# Sequence changes in a nanobody designed against a Bradyrhizobium DUF6314 protein

The target was a DUF6314 domain-containing protein from Bradyrhizobium.

Target sequence: MIADGPQAAVVSAWRSPGDVFACLRGEWKLLRRLDGRGWMQGTATFSDGADGNLAYHERGRVRLDAQEFKAERKYVFAARAAGFAVYFAETPLRLFHEVKLTLANGTLTGQASHLCAADLYRSRYAFLPDGRFTIEHEVSGPKKSYLLSTMFAR

Starting nanobody, numbered sequentially along the chain: QVQLQESGGGLVQAGDSLRLSCAASGRTISTYTMGWFRQAPGKEREFVAASRTNTMYADSVKGRFTISRNNAKNTVYLQMNSLKPEDTAVYYCVADQDILVVFPYSEDEYDYWGQGTQVTVSS

All structures and binding outcomes described here were computed, and none was measured.

## 1. V101L and S106K

Neither V101 nor S106, both in the binder's CDR3, had a consistent contact with the target. Changing them to leucine and lysine was predicted to stabilize the complex, and this variant became the reference. L101 only grazed target R73 and Y146, K106 found no partner, and binder P104 came to rest on target F69. The benefit may have come indirectly, through a shift in the loop.

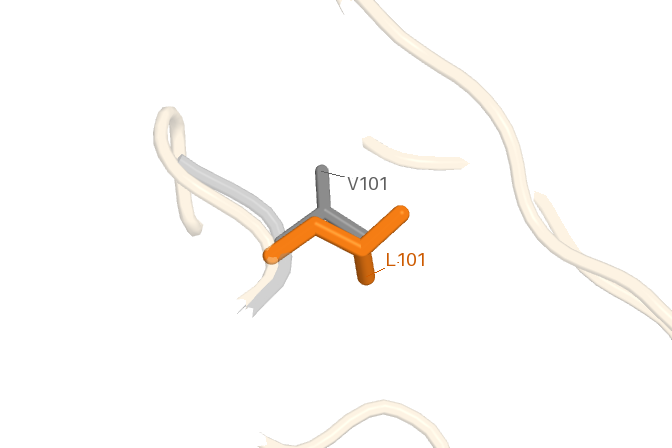
V101L, with the old side chain in gray and the new in orange; target residues, blue in other close-ups, are too distant to appear. In every panel, a dashed line is a polar contact in that particular model; the discussion ignores those that don't recur across predictions.

## 2. T53S and Q97T

T53 in CDR2 had a backbone hydrogen bond with target K74 and lay against F88, while Q97 in CDR3 brushed target C116, A117, Y121 and K144. The variant was a poorer predicted binder and was dropped. S53 kept the threonine's contacts and added target Y75, and T97 settled against target A117. However, binder F103 and P104 parted from target D35 and F69, respectively, which may have outweighed the local gains.

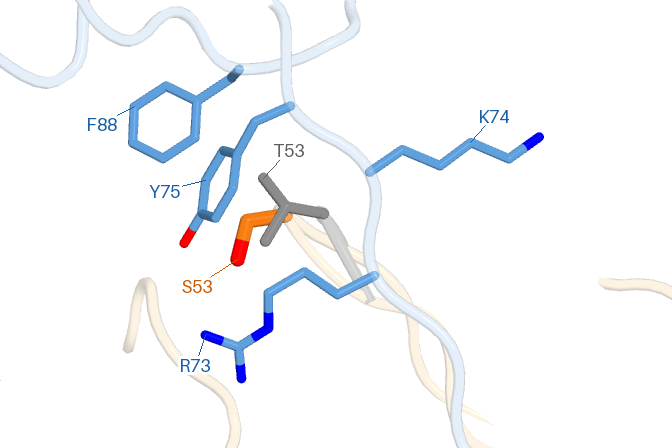
T53S beside target R73, K74, Y75 and F88.

## 3. D96E and P104E

Glutamate replaced two CDR3 residues: D96, salt-bridged to target K144, and P104, which touched target F69. Together the changes were predicted to destabilize the complex, so the reference stood. Neither glutamate engaged the target, although binder R52 gained a salt bridge to target E90 and binder I99 reached target F96 and H114. Unpaired charges in the loop may have been costly, but neither change was tested alone.

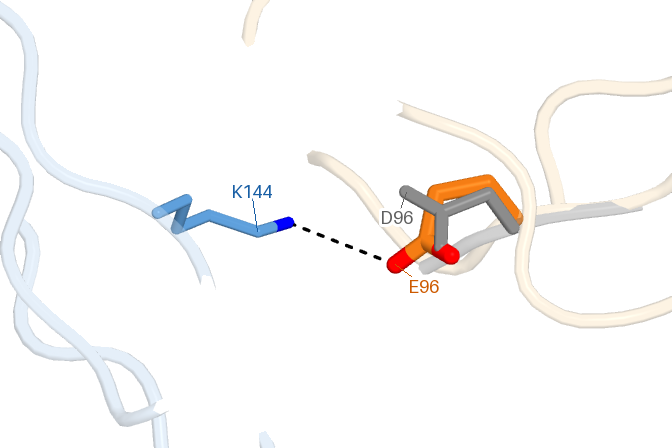
D96E with target K144.

## 4. T53D and E109P

The binder's T53 sat against target F88, its backbone bonded to K74, and E109 in CDR3 lightly touched target K143 and K144. With aspartate and proline in their places, the nanobody was a far poorer predicted binder and was not kept. It could not be placed reliably on the target, leaving no contacts to interpret. A charge beside an aromatic ring and a proline constraining CDR3 were both plausible causes.

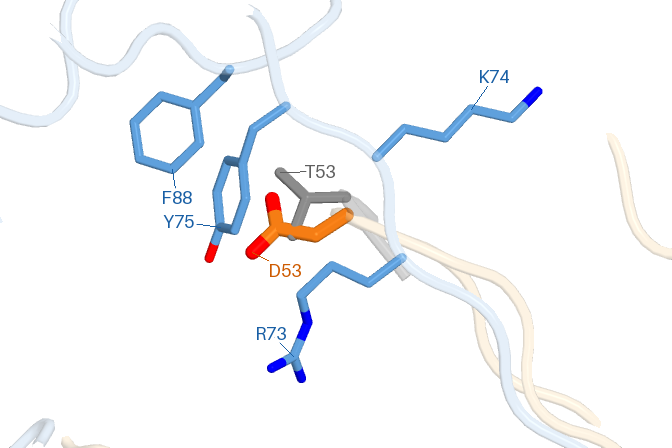
T53D, superimposed on the reference pose, with target R73, K74, Y75 and F88.

## 5. D59M

D59 in CDR2 lay close to another acid, target E68. Methionine at this position was predicted to stabilize the complex and was carried forward. M59 packed against target E68, F69 and K70. This single change probably helped by replacing a repulsive charge with a flexible, nonpolar side chain able to lie along the target strand.

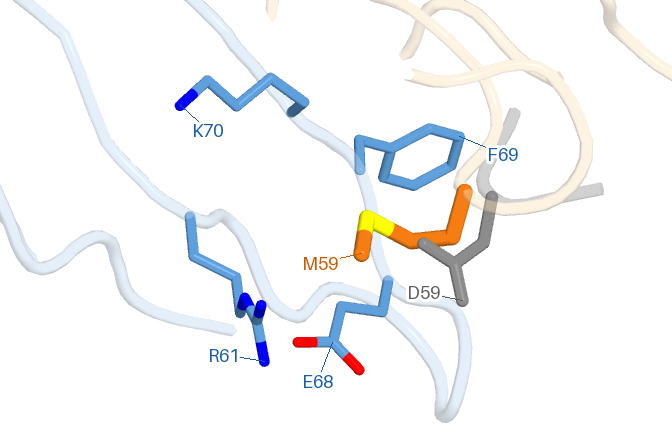
D59M near target R61, E68, F69 and K70.

## 6. N54E and M59N

Both changes fell in CDR2, where N54 rested on target R73 and M59 covered target E68, F69 and K70. The pair was predicted to destabilize the complex severely and was discarded. No trustworthy binding arrangement emerged, so contacts could not explain the result. The shorter, polar N59 may have given up the methionine's packing, and any attraction between E54 and target R73 was apparently not enough to compensate.

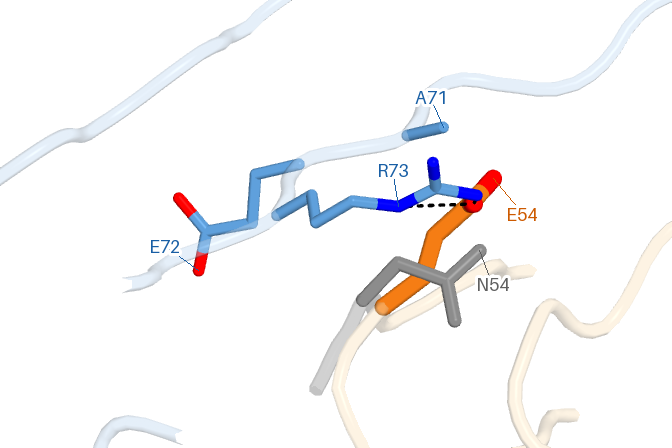
N54E alongside target A71, E72 and R73.

## 7. R52D and V102F

R52 in CDR2 stood near the like charge of target R94, and V102 in CDR3 nestled among target L34, Y146 and L148. A poorer predicted binder resulted, leaving the reference in place. D52 had no stable partner. F102 kept target L148 but exchanged L34 and Y146 for R73, while binder L100 lost its backbone hydrogen bond to that arginine. The ring may have been too bulky for the patch that valine occupied.

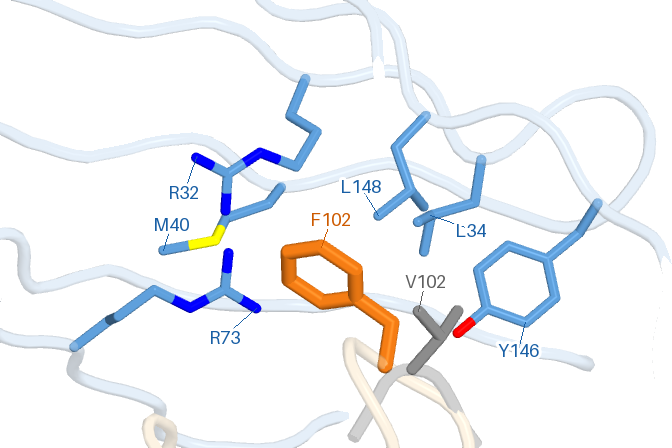
V102F among target L34, R73, Y146, L148 and their neighbors.

## 8. T53S and I99P

T53S returned, now with a change in CDR3. Binder T53 and I99 both touched target F88, and I99 also met target C116 and Y121, bonding to the latter through its backbone. This combination was a better predicted binder and became the reference. S53 formed a backbone hydrogen bond with target K74, while P99 preserved the isoleucine's packing and bonded instead to target R73. Binder D98 gained a salt bridge to target K144. Proline may have stiffened the loop in a suitable shape, although its effect was not isolated.

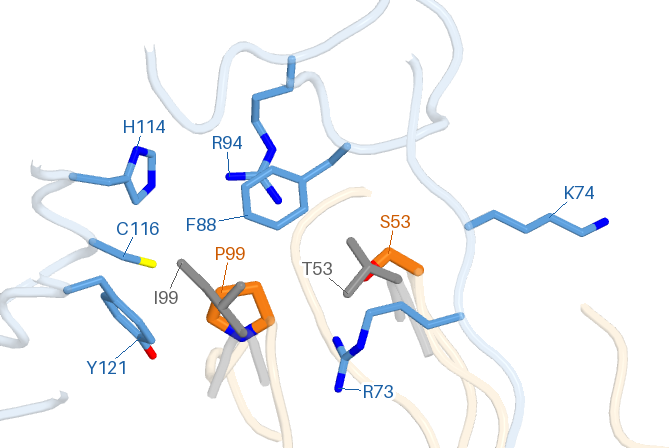
I99P and T53S with target residues including R73, K74, F88, C116 and Y121.

## 9. D96E and D98I

The CDR3 aspartates D96 and D98 both paired with target K144, and D98 also hydrogen-bonded to target Y121 and Y146. Replacing them was predicted to destabilize the complex, and neither change was retained. E96 made no lasting contact, and I98 merely skimmed the lysine. Binder L101 picked up target R73, Y121 and H137, but this seemingly did not make up for dismantling the polar network.

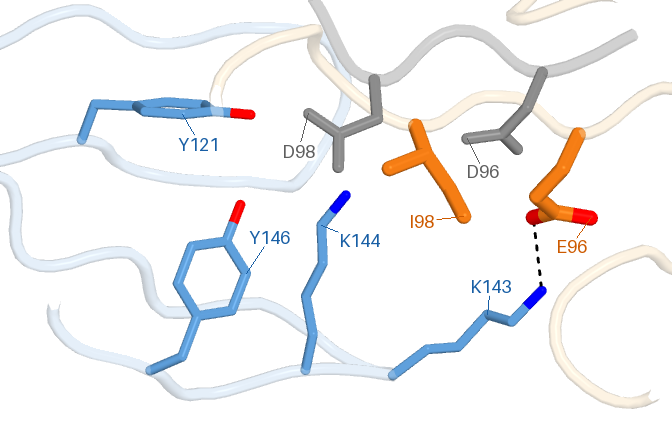
D98I and D96E facing target Y121, K143, K144 and Y146.

## 10. R52E and L100Y

In the reference, binder R52 formed a salt bridge with target E90 despite the nearby R94. L100 in CDR3 lay against target Y121 and H137, its backbone bonded to R73. The variant proved a much poorer predicted binder and was set aside. E52 now faced a like charge in target E90. Y100 made extensive contacts, including hydrogen bonds to target R73 and H137, but binder D98 lost its bond to target Y146 and binder P99 left target Y121. Repulsion, crowding by the tyrosine or both could have been responsible.

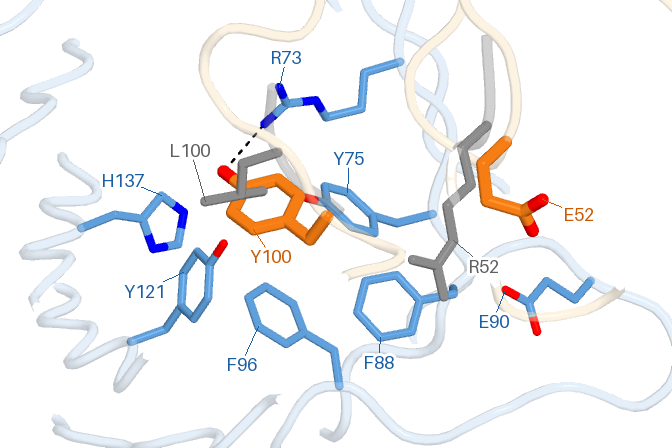
L100Y and R52E with target residues including R73, F88, E90, Y121 and H137.

## 11. T55S and D96N

T55 in CDR2 was paired backbone to backbone with target E72, and binder D96 was salt-bridged to target K144. Predicted binding was essentially unchanged, and the reference was retained. S55 kept the backbone bond, which requires no particular side chain. N96 lost the salt bridge, suggesting that this interaction contributed little, perhaps because binder D98 also paired with the lysine.

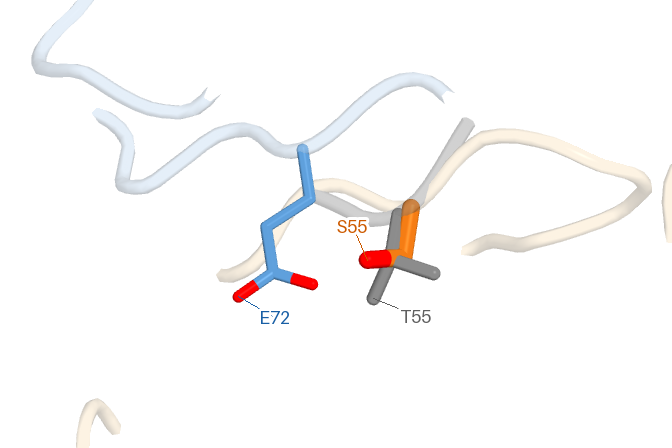
T55S opposite target E72.

## 12. T28S and F103L

T28 in CDR1 had no regular target partner, whereas F103 in CDR3 leaned on target R37, L64 and Y146. The changes were predicted to stabilize the complex, and both were adopted. L103 kept those contacts and added target L34, while binder M59 shifted from target K70 to R61. Because S28 remained uninvolved, a closer fit of the smaller leucine was the likelier, though unproven, explanation.

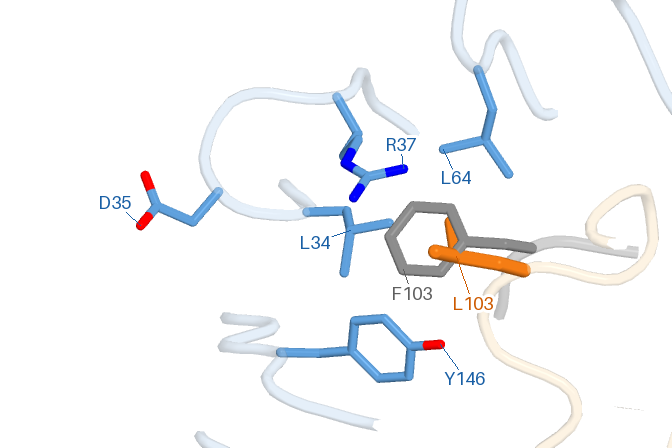
F103L amid target L34, D35, R37, L64 and Y146.

## 13. P104Y and Y105D

These CDR3 neighbors both touched target F69. Y105 also covered target L64, D65 and Q67 and hydrogen-bonded to D65. A large predicted destabilization followed, so the variant went no further. Y104 reached target L64 and F69, but D105 retained packing only with F69 and brought its charge close to D65. Lost aromatic packing and repulsion probably outweighed a new salt bridge between binder K106 and target D65.

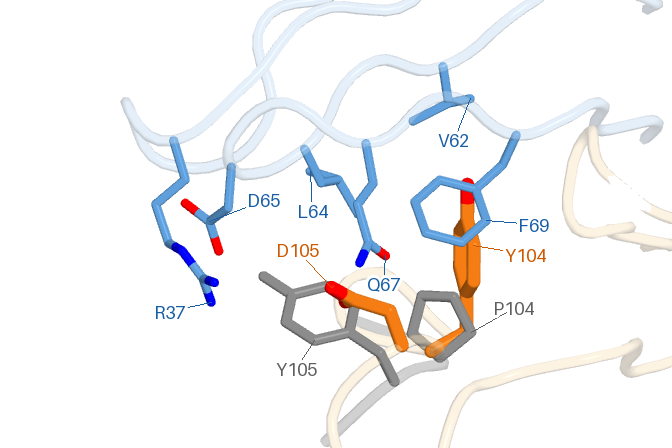
Y105D and P104Y near target R37, V62, L64, D65, Q67 and F69.

## 14. D96G and P104A

Small residues replaced binder D96, the partner of target K144, and binder P104, which rested on target F69. The outcome was a better predicted binder, which became the reference. Neither G96 nor A104 held a target contact. Elsewhere, binder S53 met target E90, binder N54 hydrogen-bonded to target Y75, and binder L100 reached target F88. Greater freedom in CDR3 may have let both loops settle more favorably.

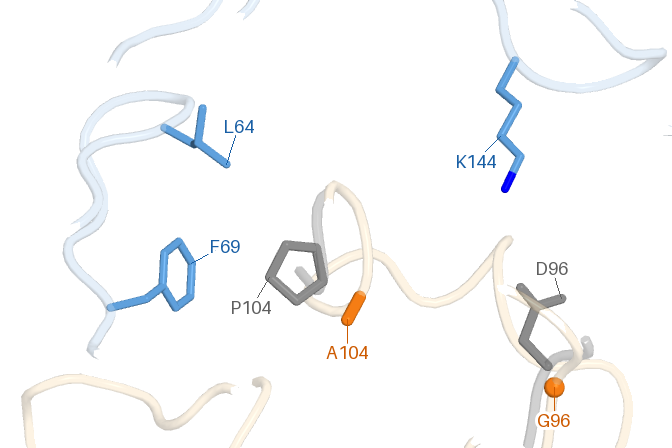
P104A and D96G with target L64, F69 and K144.

## 15. S53D and Y105D

Binder S53 lay against target F88, A89 and E90, while binder Y105 covered target L64, D65 and F69 and bonded to D65. Aspartate at both positions was predicted to destabilize the complex greatly and was rejected. Each new acid approached a target acid, D53 near E90 and D105 near D65. D105 also formed a salt bridge with target R37, but repulsion and lost packing appeared to dominate.

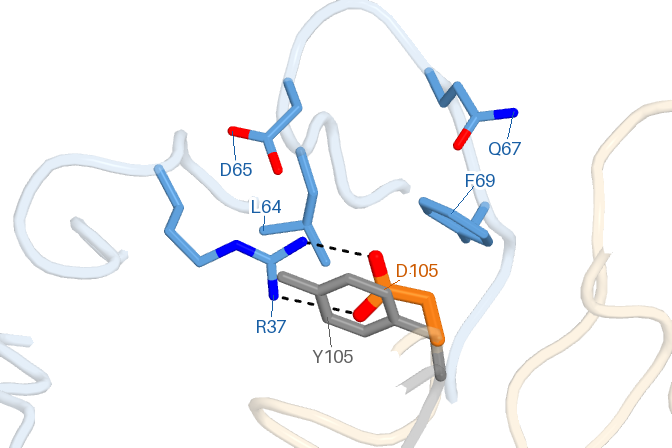
Y105D beside target R37, L64, D65, Q67 and F69.

## 16. M56I

M56 in CDR2 was in contact with target F69. Isoleucine left the predicted stability of the complex about the same, so methionine stayed. I56 kept target F69 and added A71, suggesting that this surface accepted either aliphatic side chain of similar size.

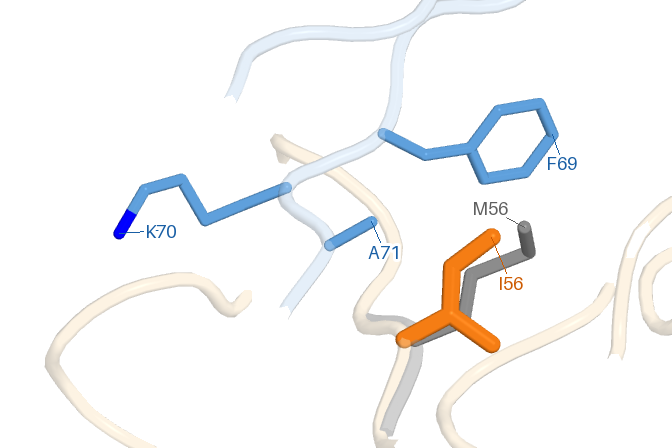
M56I next to target F69, K70 and A71.

## 17. S53T and M56Y

Threonine was restored at binder position 53, where serine touched target F88, A89 and E90, and tyrosine replaced binder M56 on target F69. The variant was a far poorer predicted binder and was not adopted. T53 lost target F88, while Y56 added target A71 and a hydrogen bond to R73. Binder N54, M59 and L100 separated from target Y75, R61 and F88, respectively. Since earlier references had accommodated T53, the bulky tyrosine was the more likely cause, though the changes were not separated.

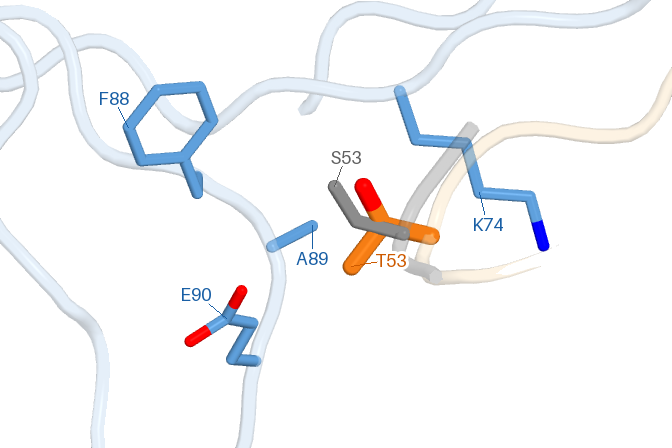
S53T with target K74, F88, A89 and E90.

## The best design and the target's preferences

Variant 14 was the best design overall, a far better predicted binder than the starting nanobody, with a confidently modelled interface. It carried T28S, T53S, D59M, D96G, I99P, V101L, F103L, P104A and S106K.

Final sequence: QVQLQESGGGLVQAGDSLRLSCAASGRSISTYTMGWFRQAPGKEREFVAASRSNTMYAMSVKGRFTISRNNAKNTVYLQMNSLKPEDTAVYYCVAGQDPLLVLAYKEDEYDYWGQGTQVTVSS

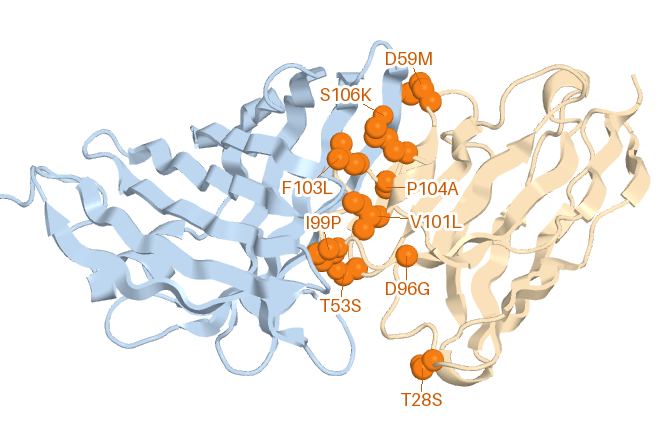
The final complex, with the target in pale blue, the binder in pale orange and side chains that differ from the start as orange spheres.

The predictions favored an interface carried by CDR2 and CDR3. In CDR2, the backbones of T55, Y57 and M59 paired with the target strand at E72, K70 and E68. The preferred binder side chains were arginine at 52, opposite target E90, a small neutral residue at 53, asparagine at 54, bonded to target Y75, and medium-sized nonpolar residues at 56 and 59. Only D59M was a predicted improvement on its own, so most of these preferences were inferred from paired changes.

In CDR3, the models favored an acid at 98 for target K144, followed by compact hydrophobic residues. Binder P99 and L100 lay against target F88 and Y121, and binder V102 and L103 gathered around target Y146. Tyrosine at 105 covered target L64 and F69 and bonded to D65, which also paired with binder K106. Positions 96 and 104 could be small and make no contact.

The predictions disfavored acids at binder positions 52, 53, 59 and 105, near target E90, E68 and D65. Variants that introduced aromatic rings at 56, 100, 102 or 104 were also poorer predicted binders, even when the ring itself gained contacts.